Researcher: The target is a carrier domain-containing protein from Alphaproteobacteria: MKEIVKRSIEELNELLPMQKKLSIEEKTPLVGEKSSLESIDLVNLFVCLEKNLKEKKNHTLTFDEILQNIEHLKTVGSLELFLTKKFENEKK

The starting antibody Fv, numbered sequentially along each chain, is: VH: QVQLQQSRAELARPGASVKMSCKASGYTFTRHAMQWVKQRPGQALEWIGYIFPSIGYTKNNQKFKDKATLTADKSSSTAYMQLSSLTSDDSAVYYCARGFLAMDYWGQGTTLTVSS VL: DIVLTQSPAILSVTPGDSVSLSCRASQSVSSFLHWYQQRSHESPRLLITYASTRASGIPSRFSGNGSGTDFTLNINSVETEDFGMYFCQQALQLPYTFGGGTKLEIK

Co-folded model of the target and the binder:
């Protein structure tokens, strides 16, 4: 899942102003007090994730599922773990 | 500066519908979620739902699923909430508030009175 | 639904006193707990985000702590403008829920 998250953040960064661009490190905040992302930035990130999961892994992830798991989306690292665990048992 | 200006007080009869507005200024409307909250006099706040204006995505508290409909008009920077099939339990102050997870700016509230 | 229980329901103090307000969640909300102030006839105002971070423009006499199920809002040296209602809110699980509030009133 690291490559999918990396690509999605790279695509998000193309939409962010220079001073808001994210580093792609496990501790980089995405949601919570230390995150600089506004609501639209999170929407764009989730759209990129949905697209890249479908294209690269043929996995389906809905916006609703992402938002219902917000506690796991605090950082880049926690997002990677969440996605890995969610699709670990899916073979379809 | 961020400001949320809500529509004026409403008086309605049971069974009617009302549509309230929340006009945003001082920030880019599509960059933030908008939430709606109900407060009856002397009571705790109840979360109604939120909308992401950029894509029109909404999520409602299940309690309000058939009661409240959330919309937004990007061109006017205005969020709307429609309440249907009004009863006396719907008499309350309704707030719009900006933000996702935390609500950092609040409108002044719209008072709805539903009377026989 | 996650129930937030605030105590005490009413807290009577003299300006200059320091107070602590409690919010207890029926299950863990991690750090996704926010505090709001509502003065009489006003809309709520965000005080503290994520248990411990003051919102913009909030005086340093306000502070918060806690994680999981037990949270505290501290007001150091209460001022006359601090009287009113205080609510906690969890944002971990839908539906978002609020506590019943603590009324801070003049003794």
């Amino acid at each position: 899942m690291k490559e999918i998250v990396k690509r999605s953040i790279e695509e998000l960064n193309e939409l962010l102003p220079m001073q808001k661009k994210l580093s792609i490190e496990e501790k980089t905040p995405l949601v919570g007090e230390k995150s600089s992302l506004e609501s639209i930035d999170l929407v764009n990130l989730f759209v990129c994730l949905e697209k890249n999961l479908k294209e690269k892994k043929n996995h389906t992830l809905t916006f609703d599922e992402i938002l219902q798991n917000i506690e796991h989306l605090k950082t880049v690292g926690s997002l990677e773990l969440f996605l890995t665990k969610k699709f670990e048992n899916e073979k379809k | 500066q961020v400001q949320l200006q809500q529509s004026r007080a409403e008086l309605a009869r049971p069974g009617a519908s009302v549509k309230m507005s929340c006009k945003a200024s001082g920030y880019t409307f599509t960059r933030h979620a908008m939430q709606w909250v109900k407060q009856r006099p002397g009571q705790a706040l109840e979360w109604i739902g939120y909308i992401f204006p950029s894509i029109g995505y909404t999520k409602n508290n299940q309690k309000f699923k058939d009661k409240a409909t959330l919309t937004a008009d990007k061109s006017s920077s205005t969020a709307y909430m429609q309440l249907s099939s009004l009863t006396s339990d719907d008499s309350a102050v309704y707030y719009c508030a900006r933000g996702f997870l935390a609500m950092d700016y609040w409108g002044q509230g719209t008072t709805l009175t539903v009377s026989s | 639904d996650i129930v937030l229980t605030q105590s005490p329901a009413i807290l009577s103090v003299t300006p200059g006193d320091s107070v602590s307000l409690s919010c207890r969640a029926s299950q863990s909300v991690s750090s996704f707990l926010h505090w709001y102030q509502q003065r009489s006839h006003e809309s709520p105002r965000l005080l503290i985000t994520y248990a411990s971070t003051r919102a913009s423009g909030i005086p340093s006499r306000f502070s918060g702590n806690g994680s999981g199920t037990d949270f505290t809002l501290n007001i150091n040296s209460v001022e006359t403008e601090d009287f009113g209602m205080y609510f906690c809110q969890q944002a971990l699980q839908l539906p978002y829920t609020f506590g019943g509030g603590t009324k801070l009133e003049i003794k």

Modeller: All structures and effects here are a model's predictions, plausible but not verified by measurement.

Researcher: Light A91 grazes target I70. What does A to S at position 91 do?

Modeller: Predicted binding is unchanged, so the starting design remains our reference, the best so far. Serine makes no steady contact, suggesting that the original touch matters little.

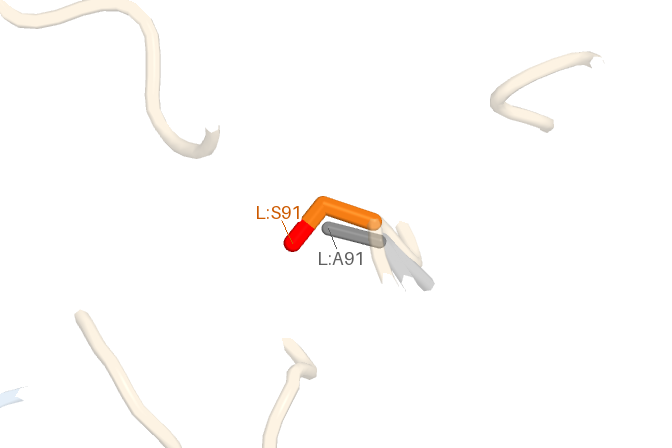
A to S at light position 91, with the old side chain gray and the new orange; target residues, blue in close-ups, are too distant to appear. Dashes in these pictures mark polar contacts in a single prediction; some don't hold up in repeat predictions, and the text doesn't count them.

Researcher: Heavy F100 rests against target L42, L67 and I70. What about F to A at position 100?

Modeller: Computed binding drops sharply, and the variant cannot be placed reliably on the target. Removing the ring probably leaves this hydrophobic patch unfilled.

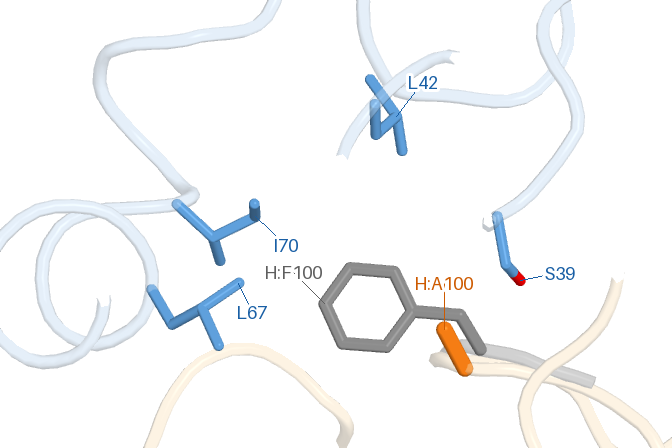
F to A at heavy position 100, overlaid on the reference pose, with target S39, L42, L67 and I70.

Researcher: Light F32 contacts target V31, I70, E71 and K74. How does F to V at position 32 fare?

Modeller: It is predicted to bind far more weakly. No convincing pose emerges; valine is probably too small to span those residues.

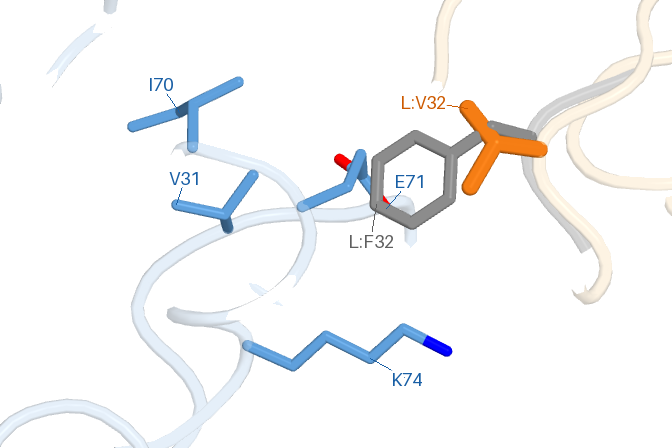
F to V at light position 32, with target V31, I70, E71 and K74.

Researcher: Heavy Y57 lies against target F63 and L67 and hydrogen-bonds to D64. And Y to T at position 57?

Modeller: Predicted binding is reduced. The new contacts are uncertain, but threonine likely lacks the reach for those partners.

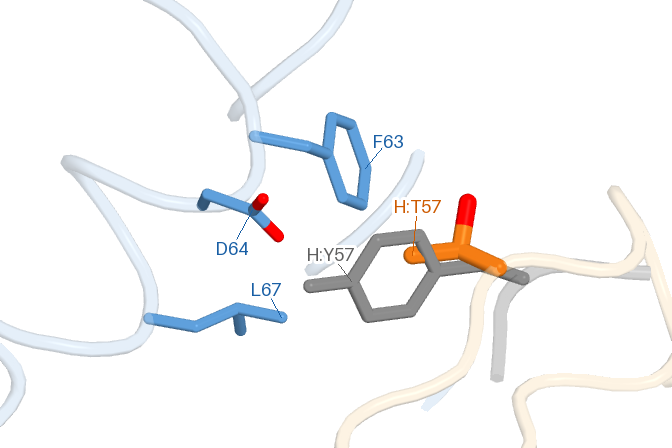
Y to T at heavy position 57, with target F63, D64 and L67.

Researcher: Heavy S54 touches target I40. What follows from S to M at position 54?

Modeller: The replacement is predicted to be deleterious. With no dependable pose, I can only suggest that methionine crowds a tight spot.

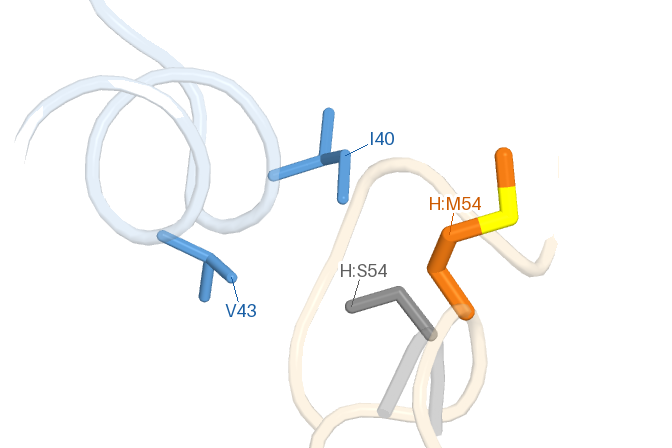
S to M at heavy position 54, with target I40 and V43.

Researcher: Back to the light-chain ring against target V31, I70, E71 and K74: what about F to I at position 32?

Modeller: Computed binding falls steeply, and the pose is unresolved. As with valine, a branched hydrophobic group seems a poor substitute for a broad, flat ring.

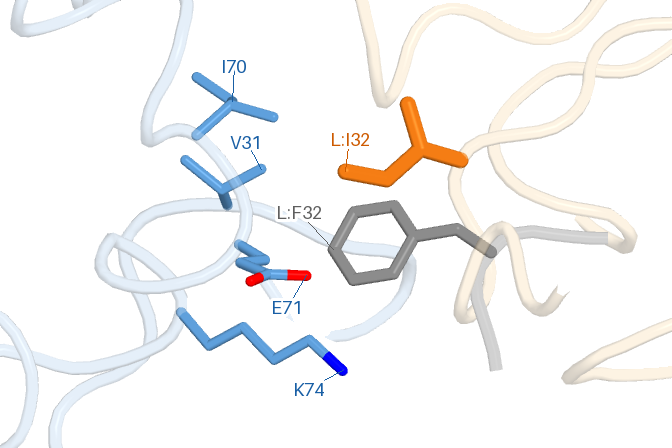
F to I at light position 32, with target V31, I70, E71 and K74.

Researcher: And Y to K at heavy position 57, where tyrosine meets target F63, D64 and L67?

Modeller: Predicted binding is improved, making this the reference. Lysine keeps the F63 contact, gives up L67 and forms a salt bridge with D64. Heavy F52 takes over from heavy I55 against target F63, while heavy F100 loses target I70. Unlike threonine, lysine offers both length and positive charge, which probably explains the gain.

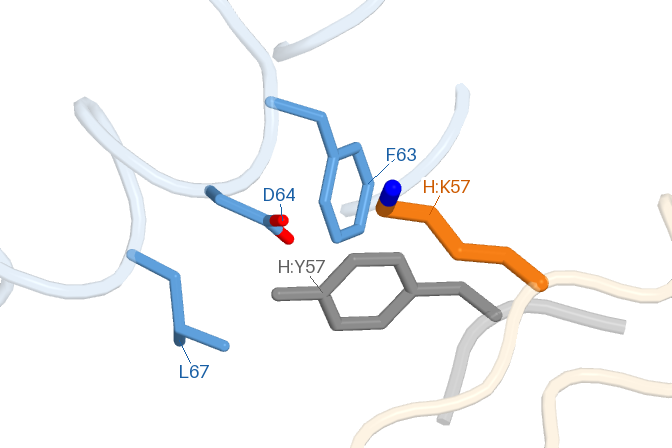
Y to K at heavy position 57, with target F63, D64 and L67.

Researcher: Heavy F100 now sits against target L42 and L67. What does F to V at position 100 give?

Modeller: Predicted binding is greatly reduced, with no trustworthy placement. Like alanine, valine seems too small for this patch.

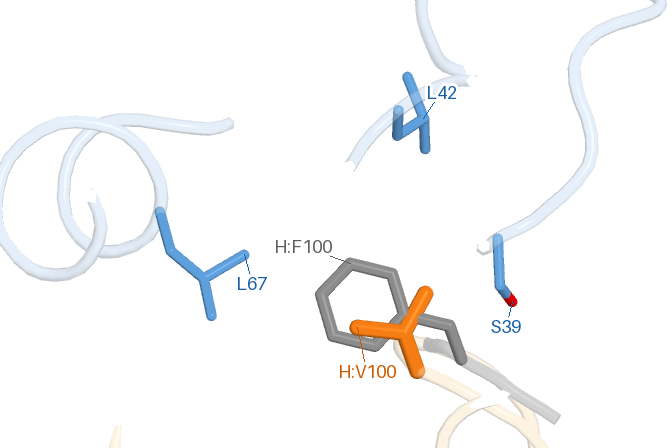
F to V at heavy position 100, with target S39, L42 and L67.

Researcher: One variant combines H to N at heavy position 32, F to M at heavy position 52 and S to N at light position 31. On the target, the histidine brushes E38 and S39, the phenylalanine contacts V43 and F63, and the serine just reaches K74. What happens?

Modeller: It is predicted to bind more tightly, and all three replacements enter the reference. Heavy N32 hydrogen-bonds to target S39, and light N31 to target K74, while heavy M52 keeps the ring's partners. Heavy F100 and L101 gain packing against target F63 and I70 respectively, and light L94 adds a backbone hydrogen bond with target Q68. Both polar bonds and packing may help, but no replacement can be credited alone.

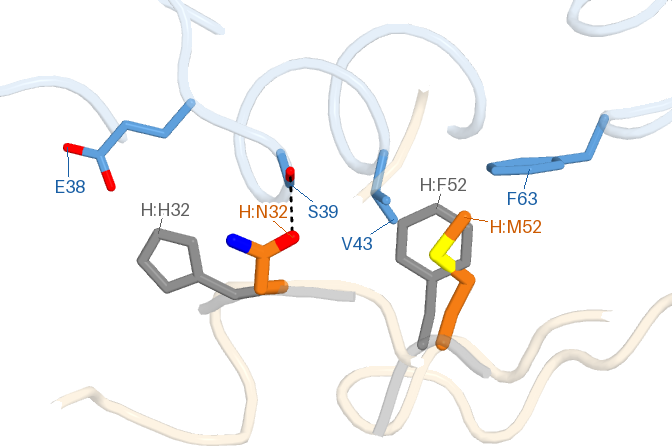
F to M at heavy position 52 and H to N at heavy position 32, with target E38, S39, V43 and F63.

Researcher: Take R to S at position 31, I to M at position 55 and L to F at position 101 together, all heavy. The arginine forms a salt bridge with target E38 and meets I40 through packing and a backbone hydrogen bond. The isoleucine touches target V43, and the leucine target I70.

Modeller: Computed binding goes far down, and the variant's contacts cannot be assigned. Losing the salt bridge or crowding the hydrophobic contacts could be responsible; the effects are not separable.

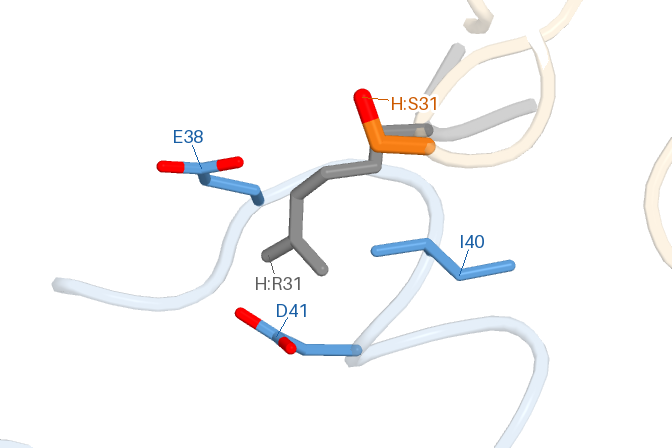
R to S at heavy position 31, with target E38, I40 and D41.

Researcher: Heavy N32 hydrogen-bonds to target S39. What about N to S at position 32?

Modeller: That is predicted to be neutral, so asparagine stays. Serine only skims S39, suggesting that the hydrogen bond is dispensable.

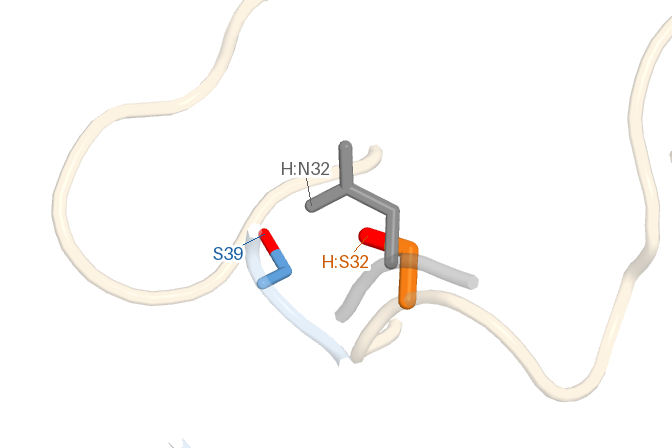
N to S at heavy position 32, with target S39.

Researcher: Heavy A102 has no steady target contact. How does A to R at position 102 fare?

Modeller: Computed binding goes up, and arginine joins the reference. It has no lasting target partner either, so contacts do not explain the gain.

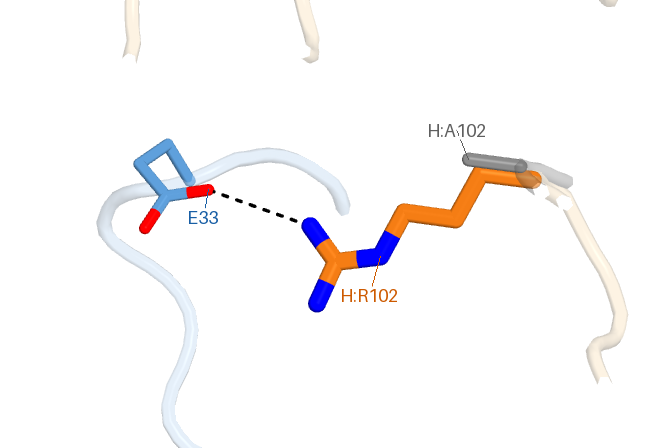
A to R at heavy position 102, with target E33.

Researcher: Heavy Y50 leans on target L67. And Y to L at position 50?

Modeller: Predicted binding is about the same, and the reference keeps tyrosine. Leucine makes no steady contact, and heavy I55, heavy F100 and light L94 lose, respectively, packing with target V43, packing with F63 and the hydrogen bond with Q68. These losses leave the neutral outcome unexplained.

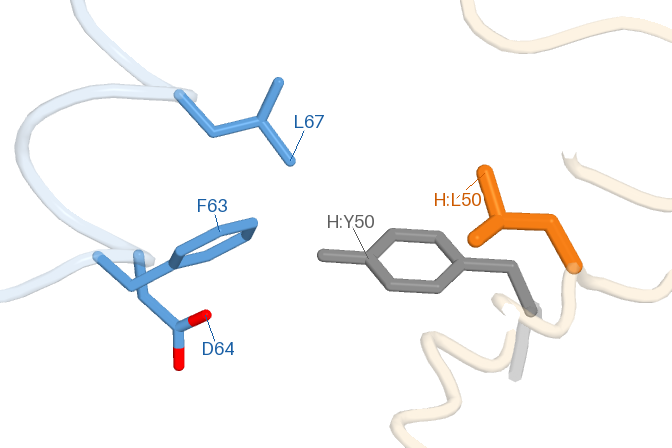
Y to L at heavy position 50, with target F63, D64 and L67.

Researcher: Heavy F29 makes no consistent contact with the target. What does F to L at position 29 do?

Modeller: It is predicted to be beneficial and is carried forward. Leucine also lacks a target partner, but heavy R31 no longer lies near the like-charged target K20. A shift in the loop may relieve that repulsion.

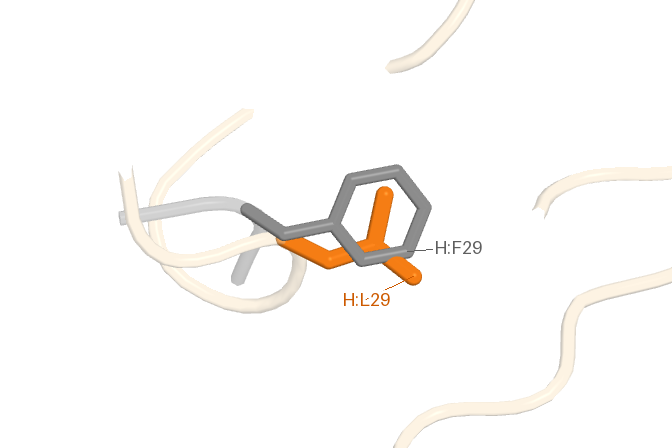
F to L at heavy position 29, with no target residue near enough to draw.

Researcher: Consider F to Y at position 32, T to A at position 53 and L to A at position 94, all light. On the target, the phenylalanine contacts V31, I70, E71 and K74, and the threonine grazes E33. The leucine lies against L67 and Q68, with a backbone hydrogen bond to the latter.

Modeller: This variant is predicted to bind more weakly, so the reference stands. Light Y32 keeps the ring's contacts and hydrogen-bonds to the backbone of target I70. Light A53 settles against target E33, but light A94 has no steady partner. Losing the leucine may outweigh the additions, though no replacement is isolated.

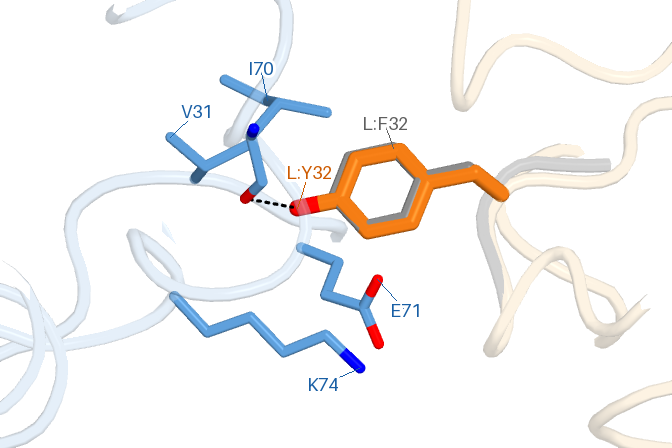
F to Y at light position 32, with target V31, I70, E71 and K74.

Researcher: Which design is best overall?

Modeller: The current reference, with heavy L29, N32, M52, K57 and R102 and light N31, is predicted to bind far more tightly than the start: VH: QVQLQQSRAELARPGASVKMSCKASGYTLTRNAMQWVKQRPGQALEWIGYIMPSIGKTKNNQKFKDKATLTADKSSSTAYMQLSSLTSDDSAVYYCARGFLRMDYWGQGTTLTVSS VL: DIVLTQSPAILSVTPGDSVSLSCRASQSVSNFLHWYQQRSHESPRLLITYASTRASGIPSRFSGNGSGTDFTLNINSVETEDFGMYFCQQALQLPYTFGGGTKLEIK

Its interface is confidently modelled, with light N31 now hydrogen-bonding to target E33.

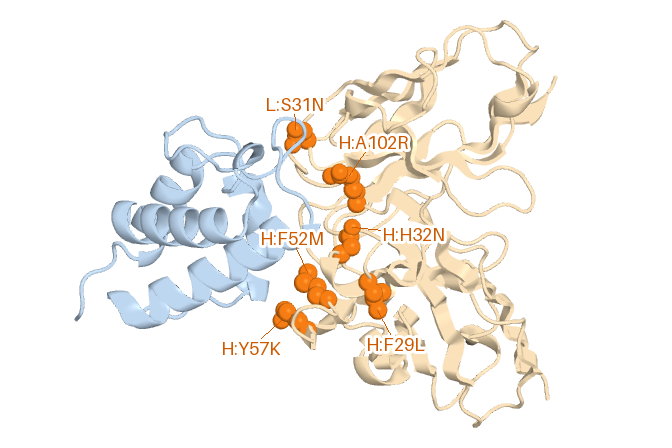
The final complex, with the target pale blue, the binder pale orange and the replaced side chains as orange spheres.

Researcher: What does this target want from a binder?

Modeller: The predictions favor aromatic rings at two positions: heavy 100, against target S39, L42, F46, F63 and L67, and light 32, against target V31, I70, E71 and K74. Around them, the favored design covers target V43, F63, L67 and I70 with hydrophobic side chains at heavy 52, 55 and 101 and light 94.

They also favor long, positive side chains facing the target's acids: heavy K57, alongside K59, at target D64, and probably heavy R31 at target E38. Heavy L29 and R102 are preferred despite lacking steady contacts, while heavy 32 and 50 and light 91 tolerate some change.

They argue against small or branched replacements for the two rings, a short side chain at heavy 57 and bulk at heavy 54. Shortening heavy R31 or light L94 also looks risky, though that evidence comes only from combined replacements.